# Swaps in a minibinder against aminoglycoside N(6')-acetyltransferase type 1

The target was aminoglycoside N(6')-acetyltransferase type 1 from Bacillota.

Target sequence: MKLVRELIKGEGLSVGKIIKVNDRSIDSVTELAMKLWPDNDYQELKEEFAKMLHTDNNKVFLYLVDGNPIGFAHFSIRTDYVEGSDSSPIGYIEGIYVEAEYRRQGVSKELLAKGEQWVREKGYSEIASSCEYDNTTSYHFHKGIGFKEANRIICFIKDIR

Starting binder: SLEELFKRMVEAVKAGDDKAARYYRSLGREELKRMLKAEGEDEEVINNSSVVYKRDLNEDELERELLFDFN

Predicted starting complex, target first:
């Protein structure tokens, strides 16, 4: 790695590394996840990540640049119905976030590739995702990395108090 | 070379050419893997390492990026 660092010196480039999240990195991933889901309570989200580290059906990756966290991805295995799926169990993207300065160069695609590998290693052949109807950035991101639109749903709720 | 491939990636990122940026990044990553393997690095390091460019975003560019997220 030392030779690589010398070769890239002075180009605005840094060494990046993907790691699996562990107990020591929970705050790092929680901080990033709060940027993706800002309506969550930090402590509750942190506790959810802490629980998930000890399950077989969740995997969380962290993207480090010179030791600094700049992105994460959370994948799950779902056994429930997933809209548009042809198989079960199925991989699912729970969330992907990359800091703005590191976008548009394939960082999120690298994180996705780790999740896809994990899903394949568990023996499954599909990965699914979803986005809100007006999230055009997420829609184009998914289409650009090989997802096909499977369905759209309208959700209804009635207060019966 | 590693330097040349990542230099081309940086140029593509600055130009907003997302497809070219991903292309040169992919080629650069394959060269990086060869170099790390030749240096005797662990497979974990080889398979999980890359080179990244930190974009220099002005206030307007930063605001546009913050309005778009992945979910």
């Amino acid at each position: 790695m030392k030779l690589v660092r010398e070769l890239i010196k002075g180009e605005g480039l840094s060494v990046g590394k993907i790691i699996k999240v562990n107990d020591r990195s929970i705050d790092s991933v929680t901080e990033l996840a709060m940027k993706l889901w800002p309506d969550n309570d930090y402590q509750e989200l942190k506790e959810e990540f802490a629980k998930m580290l000890h399950t077989d059906n969740n995997k969380v990756f962290l993207y480090l640049v010179d030791g600094n966290p700049i992105g994460f991805a959370h994948f799950s295995i779902r056994t429930d119905y997933v809209e548009g799926s042809d198989s079960s169990p199925i991989g699912y993207i729970e969330g992907i976030y990359v800091e703005a300065e590191y976008r548009r160069q394939g960082v999120s695609k690298e994180l996705l590739a780790k999740g896809e590998q994990w899903v394949r290693e568990k023996g499954y052949s599909e990965i699914a995702s979803s986005c809100e109807y007006d999230n055009t950035t997420s829609y184009h991101f998914h289409k650009g990395i090989g997802f096909k639109e499977a369905n759209r749903i309208i959700c209804f709720i009635k207060d019966i108090r | 070379s590693l330097e040349e491939l990542f230099k081309r990636m940086v140029e593509a990122v600055k130009a907003g050419d997302d497809k070219a940026a991903r292309y040169y990044r992919s080629l650069g990553r394959e060269e990086l893997k060869r170099m790390l393997k030749a240096e005797g690095e662990d497979e974990e390091v080889i398979n999980n390492s890359s080179v990244v460019y930190k974009r220099d975003l002005n206030e307007d560019e930063l605001e546009r990026e913050l309005l778009f997220d992945f979910n």

All structures and binding effects here were predicted by a model, not measured.

## M9P and F70V

In the starting binder, Met9 grazed the target's Leu13 and Gln105, and Phe70 lay against its Phe141. The design with both swaps came out behind in the prediction. Val70 still reached Phe141, but Pro9 made no lasting contact, and binder Val10 lost target Leu13. Proline may have distorted the first helix, or valine may have filled the space poorly.

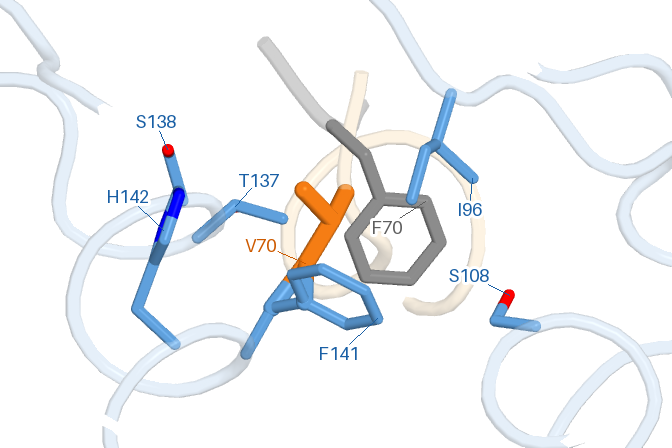
F70V near target Ile96, Thr137 and Phe141, with the old side chain gray, the new one orange and target residues blue. Each close-up shows one of several predicted models, with close polar atoms joined by dashes; a bond that most other predictions lack is treated as absent in the text.

## L36S and E39L

Binder Leu36 rested on the target's Met1, while Glu39 hydrogen-bonded to the Met1 backbone and touched Leu3. This pair was computed to be strongly unfavorable. The model could not place the binder reliably, so there were no new contacts to interpret. Removing a greasy side chain and a hydrogen-bonding one together may have loosened the hold on the target's N-terminus.

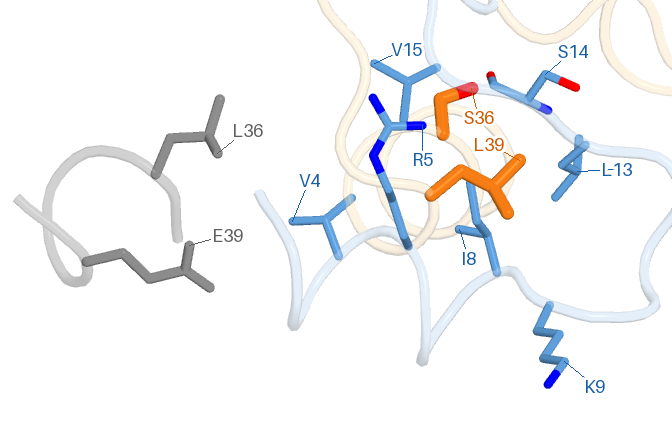
L36S and E39L overlaid on the earlier pose, with target Val4, Ile8 and Leu13.

## A21S and E39K

Here the binder's Glu39 changed along with Ala21, which brushed the target's Arg104 and Gln105. Predicted affinity was lower. Ser21 stayed marginal, and Lys39 only skimmed Leu3, without the bond to Met1. Lysine cannot accept a hydrogen bond, which may have mattered, but binder Asp18 and Arg22 also lost contacts near the other swap.

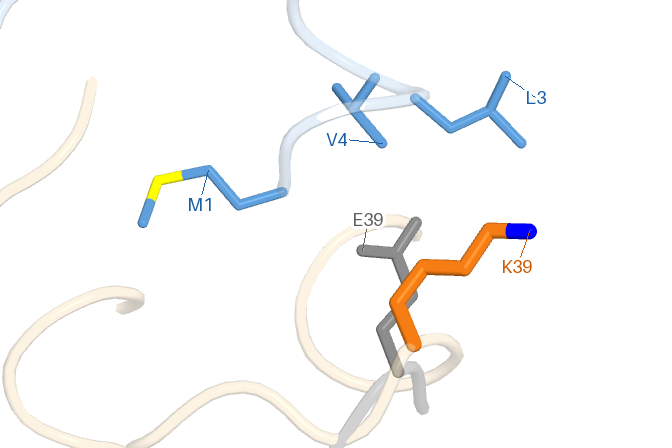
E39K beside target Met1, Leu3 and Val4.

## E41D and F68Y

Binder Glu41 hydrogen-bonded to the target's Met1 backbone; Phe68 touched Thr137 and bonded to Arg103 through its own backbone. By the model, the new design was far less likely to bind, and no trustworthy binding pose emerged. Aspartate may have been too short, or tyrosine's hydroxyl hard to accommodate; the swaps could not be separated.

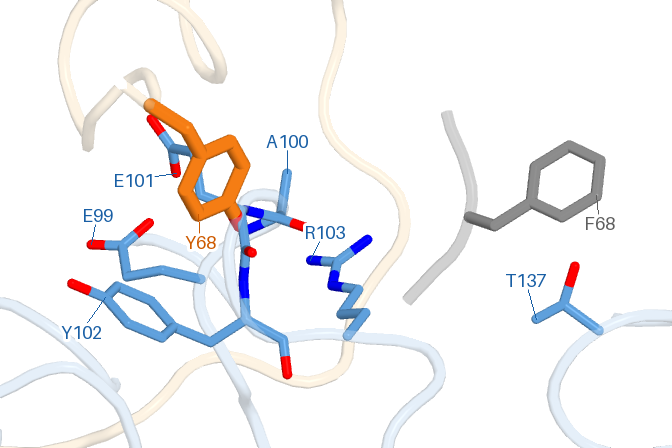
F68Y overlaid on the earlier pose, near target Arg103 and Thr137.

## L62R

Leu62, in the binder's fourth helix, had only glancing contact with the target's Ala100. Arginine came out ahead in the prediction, making this the best design so far. Arg62 formed salt bridges with target Glu99 and Glu101. Pairing a long, positive side chain with this acidic loop apparently outweighed the nearness of the target's Lys35.

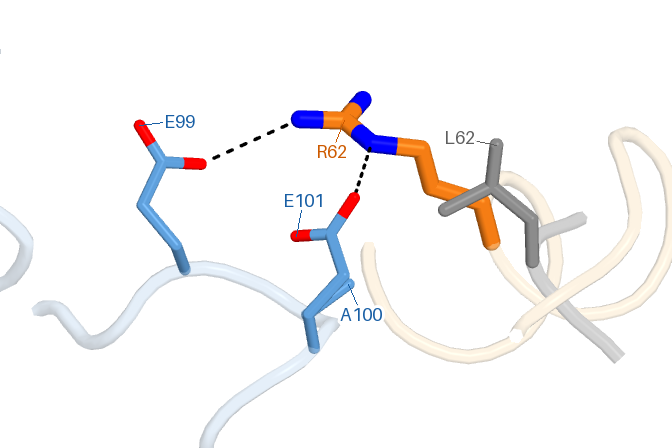
L62R beside target Glu99, Ala100 and Glu101.

## R25H and E44D

Binder Arg25 hydrogen-bonded to the target's Tyr63 and Gln105 and formed a salt bridge with Glu110, while Glu44 had no persistent partner. Predicted affinity was higher, and both swaps joined L62R. His25 lay against Glu110 and hydrogen-bonded to it, and Asp44 paired with target Lys17. Either a compact ring beside Glu110 or the new charge pair could have supplied the gain.

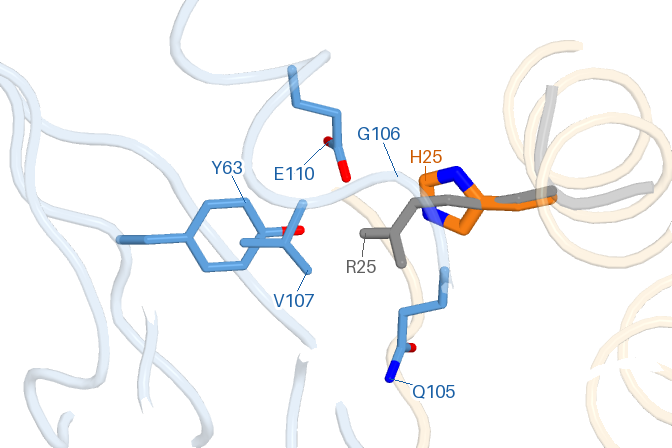
R25H among target Tyr63, Gln105 and Glu110.

## R22E and S49T

The binder's Arg22 sat against target Gly106, and Ser49 lightly touched Met1, Gly16 and Lys17. The swaps were computed to be favorable, and both were kept. Glu22 spread across Gln105, Gly106 and Lys109, forming a salt bridge with the lysine, while Thr49 settled against Met1. Charge reversal plausibly suited this basic spot, though threonine's extra methyl may have contributed. The Asp44 salt bridge disappeared, suggesting it was not essential.

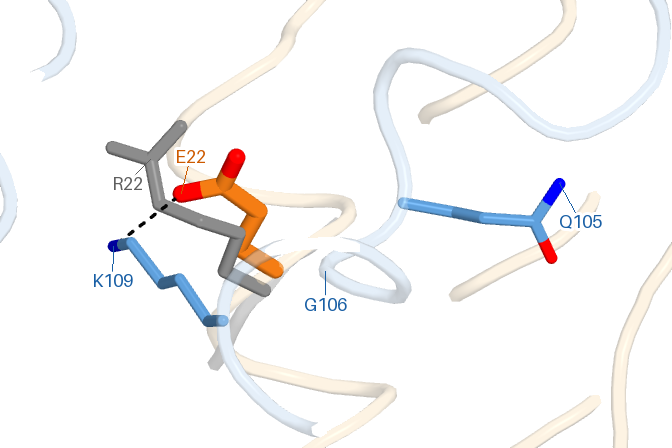
R22E beside target Gln105, Gly106 and Lys109.

## E39F and V45W

Binder Glu39 still bonded to the target's Met1 backbone, and Val45 just reached that residue. With both made aromatic, the design fell behind the best design so far in the prediction. Phe39 met target Val4, and Trp45 met Met1 and Val15, but binder Leu32 and Met35 lost their contacts with Val4, Leu3 and Leu7. The bulky rings seemed to displace existing packing.

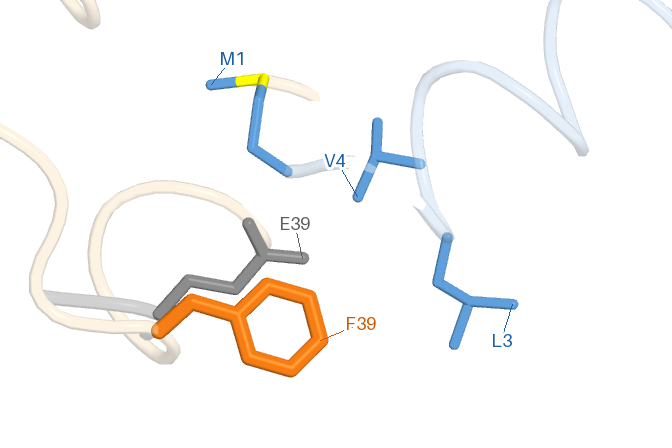
E39F near target Met1, Leu3 and Val4.

## K54R

Binder Lys54 lay along the target's Glu101 and Tyr102. Arginine left predicted affinity essentially unchanged and was not adopted. It touched the same residues, so either long, basic side chain appeared to serve.

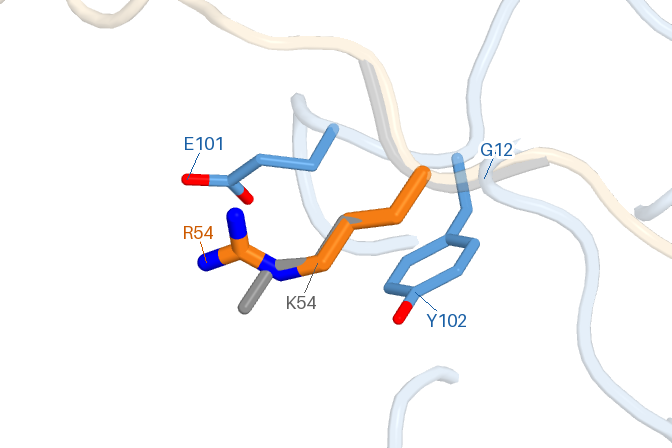
K54R with target Gly12, Glu101 and Tyr102.

## V13T and L32F

Binder Val13 sat at the fringe of the target's Arg104 and Gln105, and Leu32 rested on Val4. The model rated this design much less likely to bind. Thr13 had no stable contact; Phe32 reached Ile8 as well as Val4, but binder Leu2, Val10 and Asp18 lost contacts. The larger ring or the more polar threonine may have shifted the binder's helices.

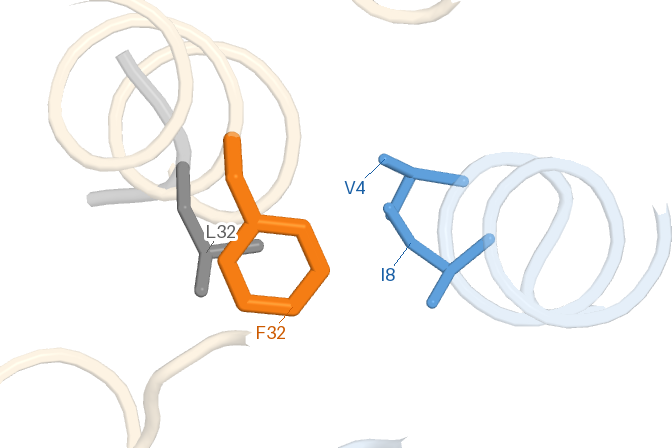
L32F beside target Val4 and Ile8.

## D18A

The binder's Asp18 formed a salt bridge with target Arg104. Alanine came out about level in the prediction, and aspartate stayed. Ala18 still touched the arginine, suggesting that the charge pair had added little.

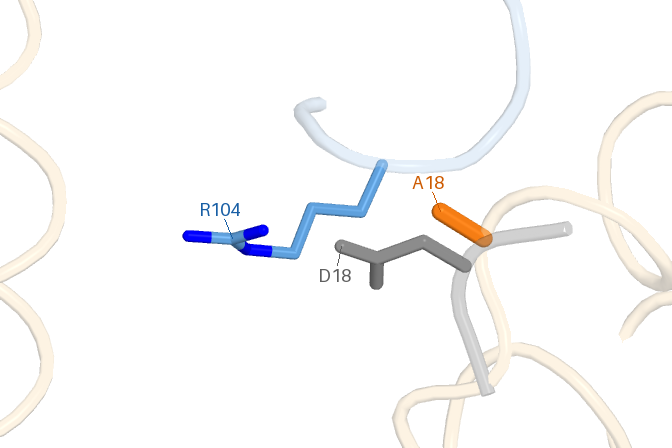
D18A beside target Arg104.

## E3M and N48V

Binder Glu3 grazed the target's Leu7, while Asn48 hydrogen-bonded to Lys114 and paired backbone to backbone with Ile18. Predicted affinity dropped. Met3 contacted Leu7 and Glu11, and Val48 touched Lys17 and Ile18, keeping the backbone pairing but losing the Lys114 bond. That polar link may have been worth more than the added packing, though neither swap was tested alone.

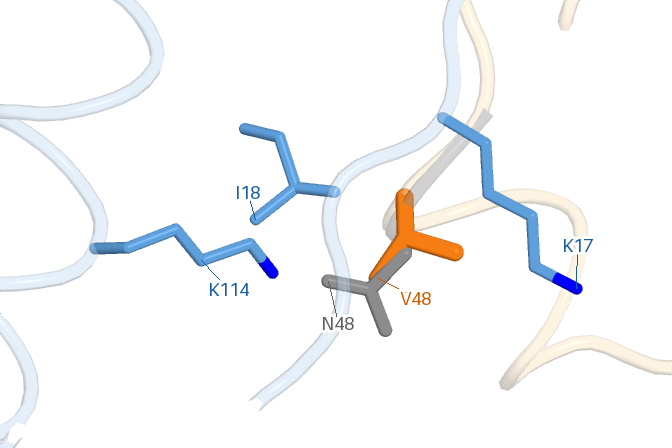
N48V among target Lys17, Ile18 and Lys114.

## V52I and D69Y

Val52, on the binder's strand, paired with the target's Ser14 backbone and nestled among Tyr63, Val65 and Tyr102. Binder Asp69 loosely bordered target Leu36, Asn135, Thr137 and Ser138. The combination was computed to be very unfavorable. Ile52 kept valine's contacts and Tyr69 leaned on Leu36, while binder Glu65 and Leu66 lost packing against Arg104 and Ala100. Crowding at either site was possible, but the contacts did not explain so large a drop.

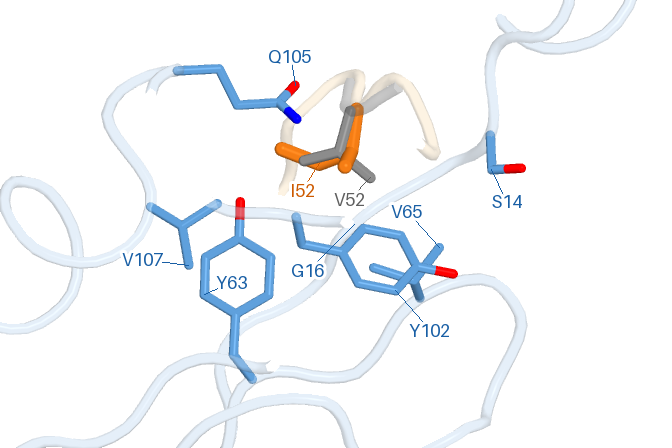
V52I with target Ser14, Tyr63, Val65 and Tyr102.

## D69E

Next the binder's Asp69, with its light contacts around target Leu36 and Asn135, was changed alone. The design came out behind in the prediction. Glu69 leaned on Leu36, as tyrosine had; binder Leu66 lost Tyr97 and Ala100, and Phe70 lost its backbone bond to Ser138. Since the charge was unchanged, extra length probably unsettled the binder's tail.

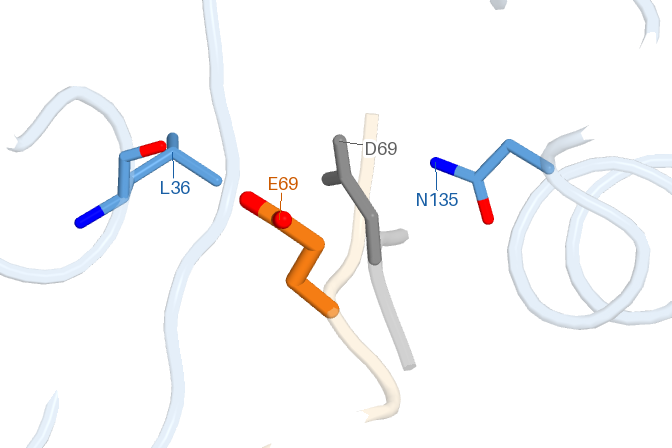
D69E near target Leu36 and Asn135.

## L2F

Binder Leu2 touched the target's Val4. With phenylalanine, the design was about as likely to bind, by the model, and the swap was not kept. Phe2 reached Leu7 and Ile8 instead, while binder Met35 lost Leu7, apparently an even exchange of hydrophobic contacts.

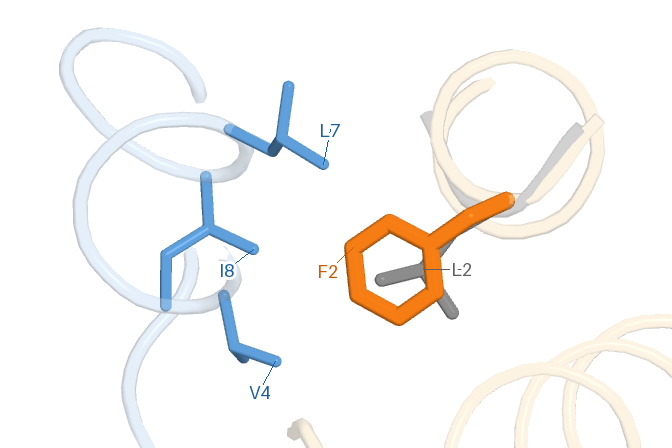
L2F beside target Val4, Leu7 and Ile8.

## E41Y

Binder Glu41, bonded to the target's Met1 backbone, was this time swapped alone. The change was computed to be neutral, and glutamate stayed. Tyr41 preserved the bond, so reach and hydrogen bonding may have mattered more than charge. The bond from binder Glu39 to Met1 vanished without net cost, arguing against its being indispensable.

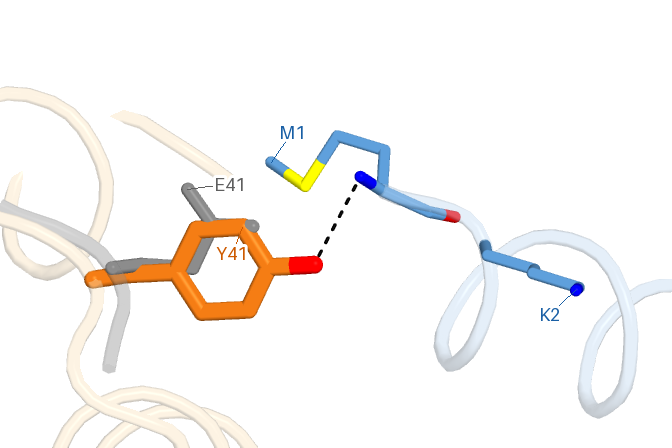
E41Y beside target Met1 and Lys2.

## The final design

The best design overall carried R22E, R25H, E44D, S49T and L62R. It came out far ahead of the start in the prediction, with a confidently modelled interface.

Final binder: SLEELFKRMVEAVKAGDDKAAEYYHSLGREELKRMLKAEGEDEDVINNTSVVYKRDLNEDERERELLFDFN

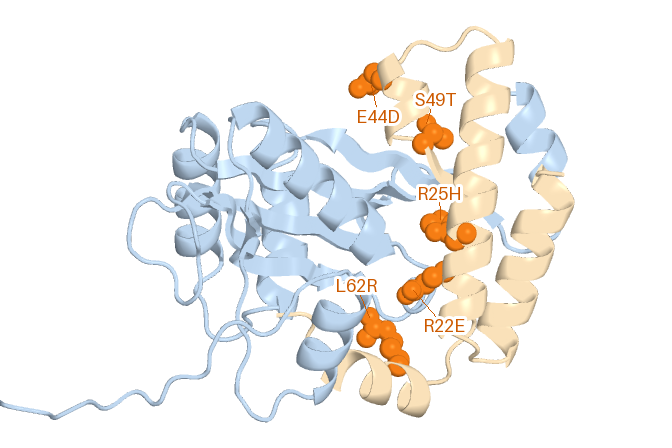
The final complex, with the target pale blue, the binder pale orange and the side chains that differ from the start as orange spheres.

## What the predictions favored

The modelled interface rested on backbone pairing from binder Asn48, Ser50 and Val52 to target Ile18, Gly16 and Ser14. Binder Leu32, Met35 and Leu36 covered the target's hydrophobic N-terminal stretch, while Phe68 and Phe70 lay against Thr137 and Phe141. Designs altering the binder's Leu32, Leu36, Glu39, Asn48, Val52, Phe68 or Phe70 all had lower predicted affinity, though always with a second swap present.

The predictions most clearly favored arginine at binder position 62, facing target Glu99 and Glu101. They also supported glutamate at 22 facing Lys109 and histidine at 25 beside Glu110, each as part of a pair. Position 41 seemed to need a long hydrogen-bonding side chain, while the swaps at 2, 18 and 54 were tolerated. The model disfavored lengthening Asp69 and, less certainly, placing proline in the first helix or aromatic rings at 32, 39 and 45, where new contacts came at the expense of established ones.